User: The target is the plasmid stabilization system protein ParE from Epilithonimonas: MEIEIVWTDRAEKGLFKTIEYLKSNWTKKEILRLEDNIHKFIERIKLQPSLYPKTIRFKHLHKGMVDENNYIVYKINPKKKQIVIINFRDGKQKSIY
The starting design is an antibody Fv: VH: EVKLEESGGGLVQPGGSMKLSCATSGFKFRDYNMDWVRQSPEKGLEWVAEIRDKLYRGATYYAESVKGRFTISRDDSKRRVYLQMNTLRAEDTGIYYCTGRDGFTNYFQYWGQGTLVTVSA VL: DVVMTQTPLSLPVSLGNQASISCRSSQSLLFDNGNNYLHWYLQKPGQSPKLLIYKGSNRFSGVPDRFSGSGSGTDFTLKISRVEAEDLGVYFCSQSLDWSITFGSGTKLEIK

The two are predicted to dock like this:
Amino acid sequence: MEIEIVWTDRAEKGLFKTIEYLKSNWTKKEILRLEDNIHKFIERIKLQPSLYPKTIRFKHLHKGMVDENNYIVYKINPKKKQIVIINFRDGKQKSIY
Amino acid sequence: EVKLEESGGGLVQPGGSMKLSCATSGFKFRDYNMDWVRQSPEKGLEWVAEIRDKLYRGATYYAESVKGRFTISRDDSKRRVYLQMNTLRAEDTGIYYCTGRDGFTNYFQYWGQGTLVTVSA
Amino acid sequence: DVVMTQTPLSLPVSLGNQASISCRSSQSLLFDNGNNYLHWYLQKPGQSPKLLIYKGSNRFSGVPDRFSGSGSGTDFTLKISRVEAEDLGVYFCSQSLDWSITFGSGTKLEIK
């Protein structure tokens, strides 16, 4: 099953912000841990795209925790065989989903 | 079929400049992080520079020995990566390999054939 | 920087025999996620390095099963169960846990 993963600009900005925070305040190990958790998250949704529940506000979007602090919001585009990563966010931020 | 082809090497005097290029094909270039790795008899294999894909907004990282002198860049539309080398020193002599790795991979999956850079007075 | 020490530097071997190459790191390469950030490359004569083994024991695509990686933490081994002529060249280990990726000095596998 070949599903393409596409990140929106908003999701890229969210991830980059987190990576730069970790780089400035922590070590490479925290970055490696986050990257491993994202990789595992992506592999899970490639196998089971609907694994995580839909968001309350946007029924075409799904939300899942990457780790204790971070979550991904994504949508499934079956026509293009794509999963689009809509946002990457710190769980401490107020939910808009 | 993955292909990486370096070019731009040659003979240059200390203090000079040179720009290396790497043409790529056979993979989705914008999803790949690209690195330059060099090899010399004296120091063996040395990582030189990294440029991340769009996910990390093309962030660049450099070995301490080249920081401030070398600049890595990429052109996703042309599927190319570049290494601008300034203020070259004799210890920069070696074969320069272009390498690629996808996603969050942190090992060098694919290597070009290399281009020789000789810095000699 | 993490120092990578390979032994032996030169390994003469008869075709068909087993070869064993050691790599030691100055710091543990085993991370909390269970992965060893240790990789093996082969540079055949006149060629660029090519990935053989990643994360301690995983063979890269197209690598024959006579190659195997083992070890954890600071001590790693690459084994070739039955050496063939195409296996000759220089083997490098590498770590990617630290900010600066570093390589061992290489082990030259050659015919006895």
How does it sit?

Reply: The structures and binding effects here may be plausible, but all are computed, not measured. Numbering runs sequentially along each chain, not by an antibody scheme.

The Fv lies mainly across target helices. Heavy L55, Y56 and F104 cover a largely hydrophobic patch including target W7, L15, I19 and I38, while heavy K28, R52, K54 and R57 pair with acidic target residues. The light loops meet the target from K23 to R33.

User: What's the likely effect of heavy R57->G with light F31->Y/D32->Y/Y37->W?

Reply: Likely a large loss in binding, with no reliable placement on the target. The changes remove salt bridges from heavy R57 to target D9 and light D32 to target R33, and enlarge the rings beside target L32. Lost charge pairing or crowding could be responsible. The start remains the template, the design each trial builds on.

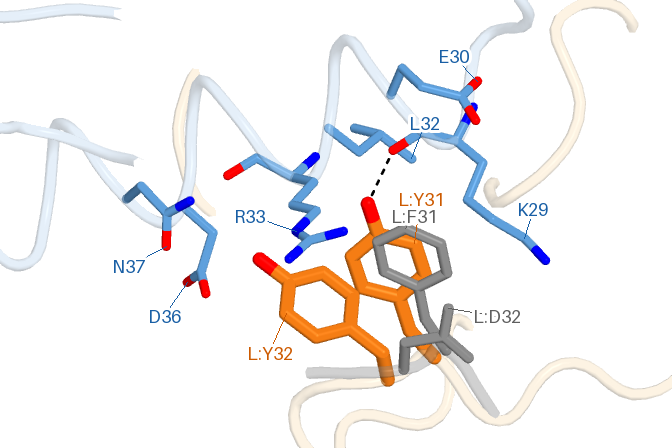
Light F31->Y/D32->Y near target K29, L32 and R33, with old side chains gray, new ones orange and target residues blue. Only one of the repeated predictions is pictured each time, with dashes for its possible hydrogen bonds; only those that persist from model to model count as bonds in the text.

User: How would you describe the impact of heavy T105->L with light F31->L?

Reply: Positive, most likely, and this becomes the template. In CDR-H3, leucine reaches target H39, which threonine did not hold, and neighbouring heavy F104 adds target W7 and I42. The smaller light L31 keeps only target K29. Better hydrophobic packing may explain the gain, though this trial cannot divide the credit.

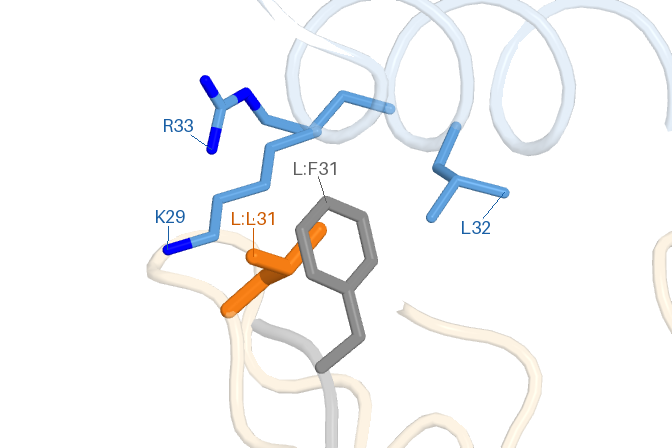
Light F31->L beside target K29, L32 and R33.

User: If we make heavy K54->Y, do we lose affinity?

Reply: No, we are predicted to gain it, so the change carries forward. Both side chains lie against target E12 from CDR-H2. The contacts don't explain the gain, though a ring may offer a broader, less flexible surface.

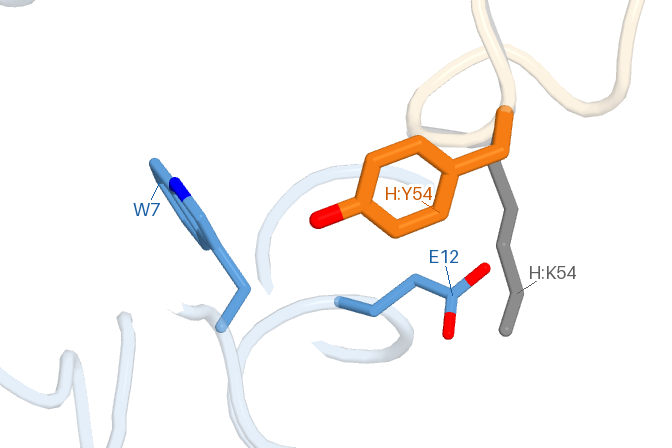
Heavy K54->Y with target W7 and E12.

User: If we swap in light D98->E, does the binder hold on any differently?

Reply: Not really, by prediction, so the template stays. This CDR-L3 position hydrogen-bonds to target K28 through its backbone, which a slightly longer acid can do equally well.

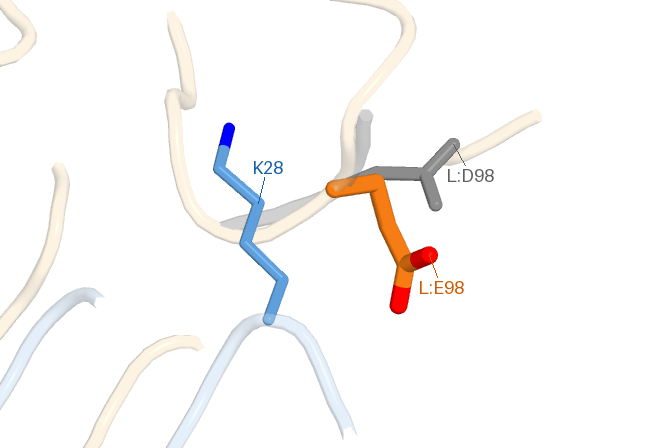
Light D98->E beside target K28.

User: Does heavy Y56->H/L105->P with light L31->F/S96->E impair binding?

Reply: Yes, predicted binding is badly impaired. Heavy H56 keeps the hydrogen bond to target E35 but no longer rests against target I19, and heavy P105 lets go of target H39. Light F31 adds target R33, and light E96 keeps the backbone bond to target K28. Lost heavy-chain packing is a plausible cause.

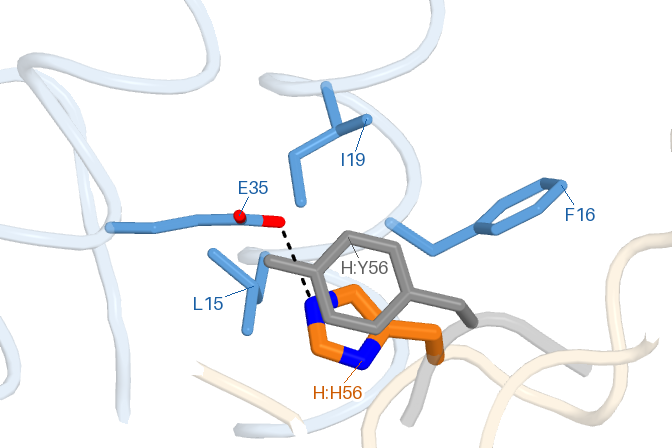
Heavy Y56->H among target L15, F16, I19 and E35.

User: What's the likely effect of heavy N106->T with light S96->T?

Reply: Likely no real change, and neither is kept from this trial. Heavy 106 eases off target L32, and light 96 trades its backbone bond to target K28 for glancing contact. The original contacts appear dispensable.

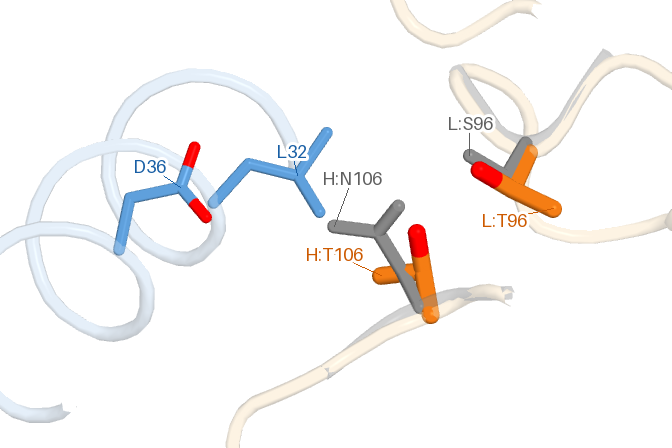
Light S96->T and heavy N106->T near target L32 and D36.

User: How would you describe that same pair together with heavy R52->K/D53->N?

Reply: Positive, most likely, and all four changes enter the template. Heavy 52 loses its salt bridge to target E35, and heavy 53 has no lasting contact before or after. Elsewhere, light N33 gains a hydrogen bond to target D36, and light W99 meets target I31. Since the threonines alone were neutral, the CDR-H2 pair probably contributes, perhaps by letting the loops settle differently.

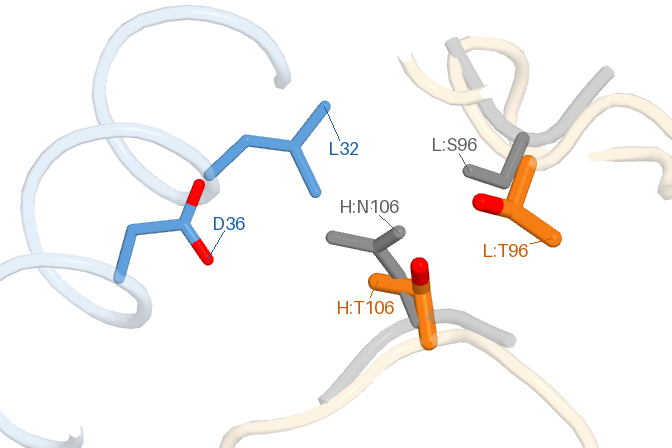
Light S96->T and heavy N106->T in this combination, near target L32 and D36.

User: If we make heavy D102->S/L105->T with light K55->S/L97->I, do we lose affinity?

Reply: No, predicted affinity is kept, and so is the template. Heavy T105 still reaches target H39, while heavy 102 and light 97 had only marginal contacts. Target D36 loses its salt bridge with light K55 and hydrogen bond with light Y37, so those links seem expendable in this combination.

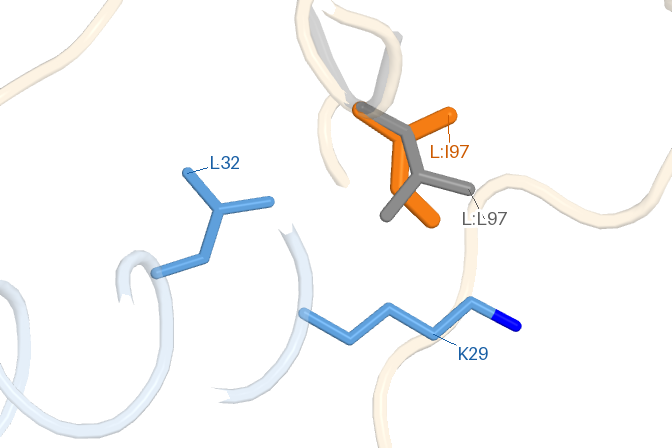
Light L97->I near target K29 and L32.

User: If we swap in heavy L55->Q/Y56->W/R57->N with light L97->M, is the hold any different?

Reply: Yes, it is expected to weaken greatly. Polar heavy Q55 keeps target L15 but gives up W7 and E12. Heavy W56 reaches target I31 but loses the hydrogen bond to target E35. Heavy N57 stays on target F16, and light M97 settles against target K29. The changes at 55 and 56 are the likeliest culprits, though neither is isolated.

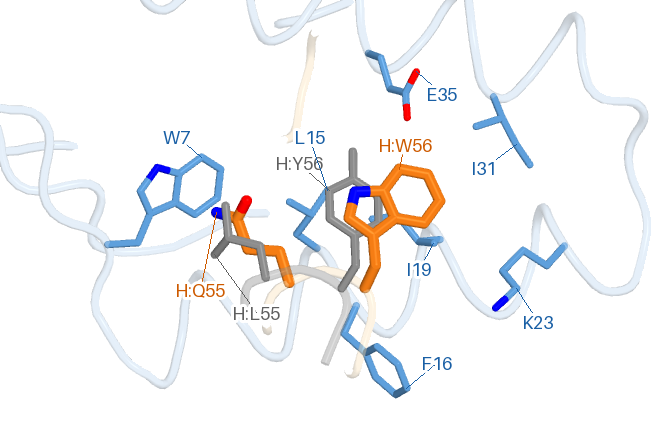
Heavy L55->Q/Y56->W near target W7, L15, I19, I31 and E35.

User: Does heavy K52->R/Y54->G with light T96->Q/W99->F impair binding?

Reply: Yes, severely, in the prediction. Heavy R52 restores the salt bridge to target E35, but heavy G54 has no side chain to cover target E12, and the smaller light F99 loses target I31. Light 96 remains peripheral. The restored charge pair apparently cannot offset the lost aromatic surface.

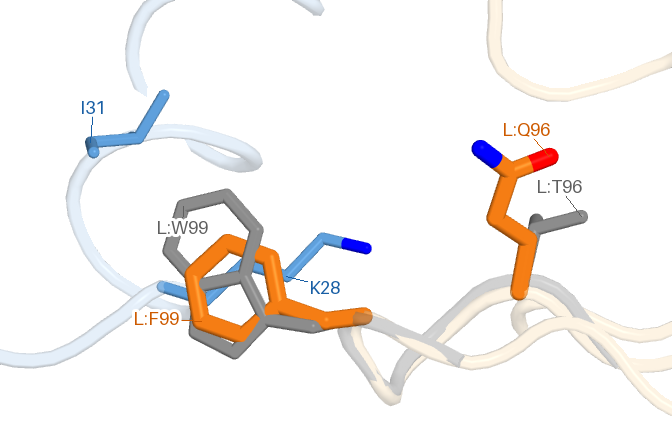
Light T96->Q/W99->F near target K28 and I31.

User: What's the likely effect of light L31->M/Y37->S?

Reply: Likely a loss in binding. In CDR-L1, methionine shifts from target K29 and R33 to L32. Serine is too short to replace tyrosine's contact with target L32 and D36. Light D32 also ends up near target E30, where like charges may repel.

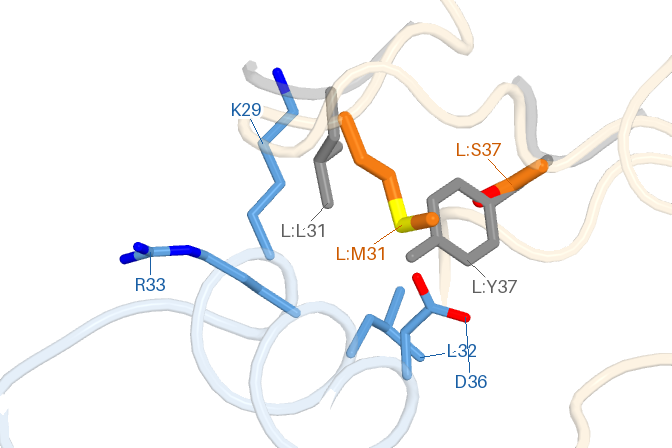
Light L31->M/Y37->S facing target K29, L32, R33 and D36.

User: How would you describe the impact of heavy L105->N with light L31->A/Y37->L/D98->S?

Reply: Strongly negative, most likely. Light A31 and L37 both fall away from the target, and light S98 loses the backbone bond to target K28. Heavy N105 hydrogen-bonds to target H39 in place of packing, which probably cannot make up for the weakened light-chain grip.

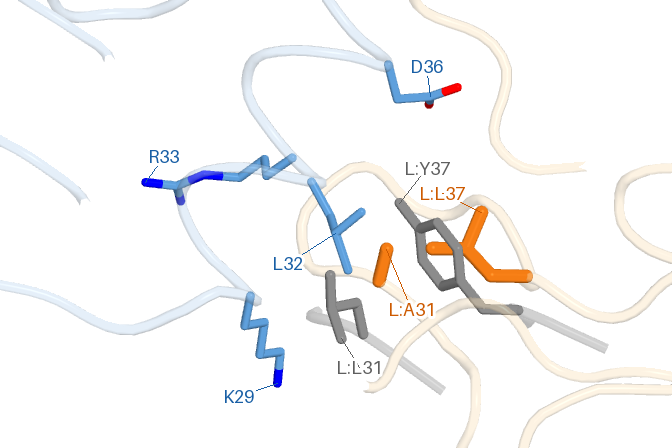
Light L31->A/Y37->L facing target K29, L32, R33 and D36.

User: If we make heavy Y56->F, do we lose affinity?

Reply: Yes, predicted affinity falls. The ring still lies against target I19 and E35, but without the hydroxyl it cannot hydrogen-bond to E35. Light W99 also slips off target I31. As the only change, this argues that the hydroxyl matters.

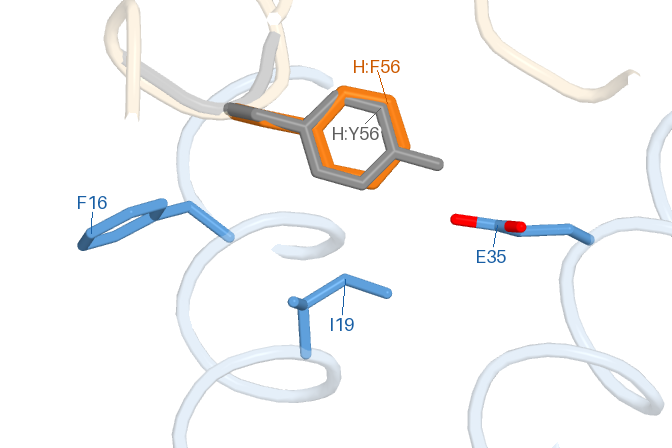
Heavy Y56->F beside target F16, I19 and E35.

User: If we swap in heavy L105->I, does the binder hold on any differently?

Reply: Not really; the prediction is much as before, and leucine stays. Isoleucine is similar in size and hydrophobicity and also covers target H39, now joined by heavy F104. Branching seems to matter little here.

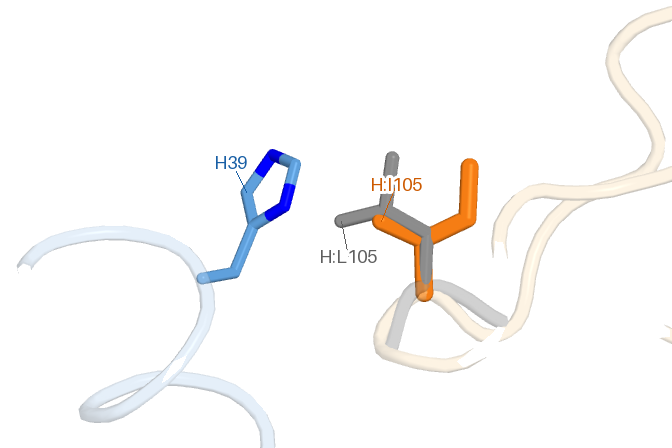
Heavy L105->I against target H39.

User: Does light L31->F impair binding?

Reply: Yes, in the model. The ring adds target L32 to K29 and R33, yet light Y37 loses its hydrogen bond to target D36 and light W99 leaves target I31. The extra bulk may unsettle its neighbours, suggesting that leucine contributed to the earlier gain.

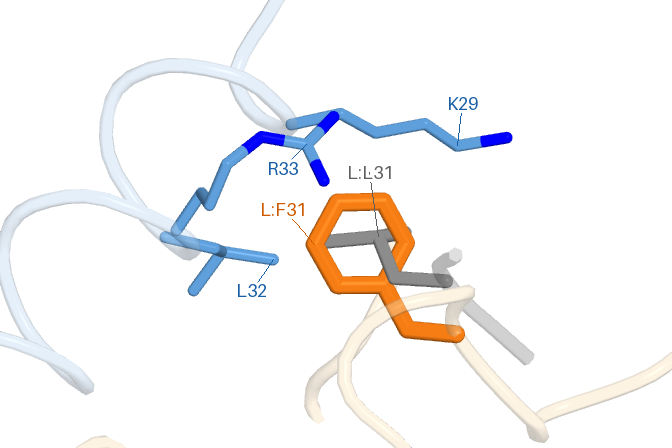
Light L31->F beside target K29, L32 and R33.

User: What's the likely effect of heavy F104->G/L105->I?

Reply: Likely a large loss in binding. Glycine vacates the patch formed by target W7, L15, E35, I38 and I42, and heavy I105 comes off target H39. Isoleucine alone was tolerated, so removing the ring is the probable cause.

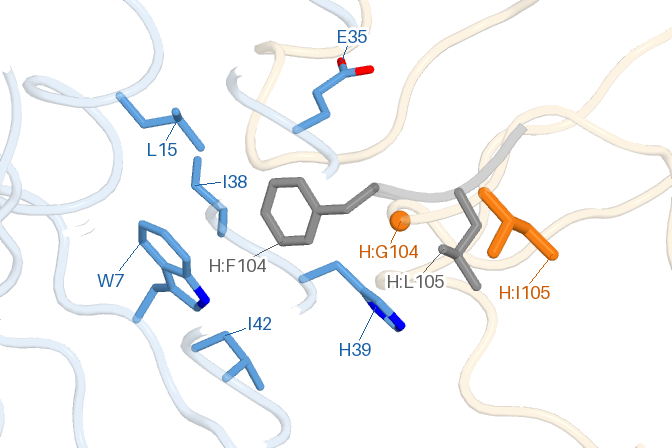
Heavy F104->G/L105->I near target W7, L15, I38, H39 and I42.

User: How would you describe the impact of heavy F104->N?

Reply: Strongly negative, most likely. Asparagine touches target H39 but abandons the patch, and heavy L105 loses its own contact with that histidine. A small polar side chain appears unable to replace a ring that bridges the target's strand and helices.

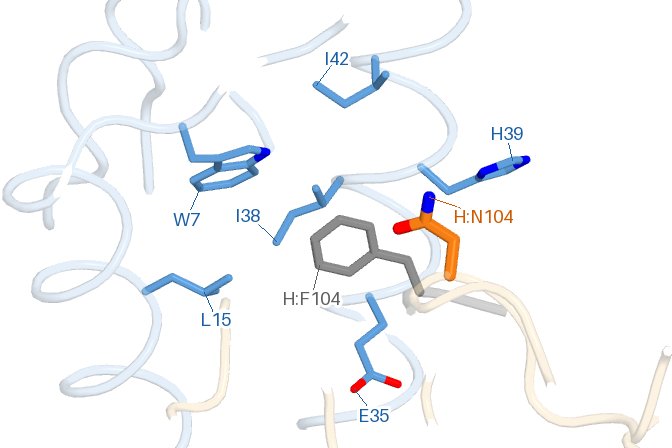
Heavy F104->N near target W7, L15, I38, H39 and I42.

User: If we make heavy L55->F with light D32->A, do we lose affinity?

Reply: Yes, predicted affinity falls sharply. Heavy F55 touches target W7, E12 and L15 as leucine did, while light A32 loses its salt bridge and packing with target R33. Heavy Y61 and light W99 also lose their links to target K23 and I31, respectively. The missing charge, the bulkier ring or both could be responsible.

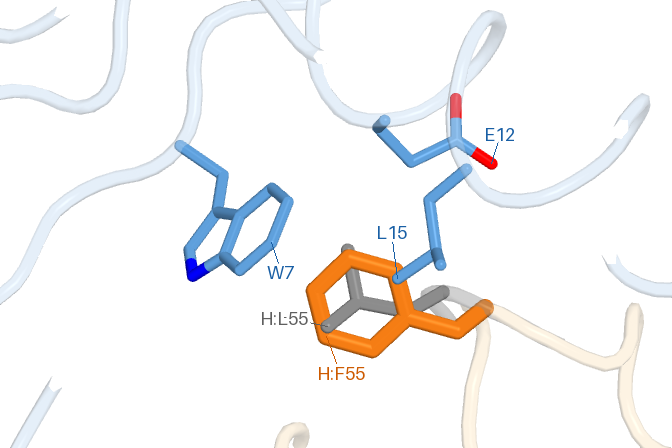
Heavy L55->F beside target W7, E12 and L15.

User: Which design comes out best?

Reply: The template from the seventh trial, predicted to bind far better than the start, with a confidently modelled interface. It carries heavy R52->K/D53->N/K54->Y/T105->L/N106->T and light F31->L/S96->T.

Its sequence is: VH: EVKLEESGGGLVQPGGSMKLSCATSGFKFRDYNMDWVRQSPEKGLEWVAEIKNYLYRGATYYAESVKGRFTISRDDSKRRVYLQMNTLRAEDTGIYYCTGRDGFLTYFQYWGQGTLVTVSA VL: DVVMTQTPLSLPVSLGNQASISCRSSQSLLLDNGNNYLHWYLQKPGQSPKLLIYKGSNRFSGVPDRFSGSGSGTDFTLKISRVEAEDLGVYFCSQTLDWSITFGSGTKLEIK

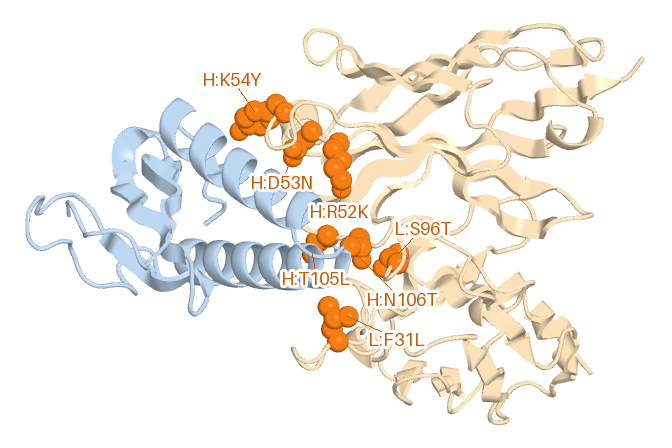
The final complex, with the target pale blue, the binder pale orange and side chains that differ from the start as orange spheres.

User: So what does this target want from a binder?

Reply: The predictions favor a hydrophobic centre with well-placed polar groups around it. The clearest preferences are phenylalanine at heavy 104 on target W7, L15, I38 and I42, tyrosine at heavy 56 with its hydroxyl on target E35, tyrosine at heavy 54 over target E12, and leucine rather than phenylalanine at light 31. Leucine and isoleucine both suit heavy 105, and either acid suits light 98.

Trials with several changes suggest, less firmly, keeping heavy L55 on target W7 and L15, light Y37 on target L32, light W99 on target I31, and light D32 opposite target R33. Heavy K52 and N53 are favored together, for unclear reasons.

Avoid small or polar replacements at heavy 104, dropping the hydroxyl at heavy 56, and shrinking the light-chain aromatics. An added contact or salt bridge does not by itself mean better predicted binding.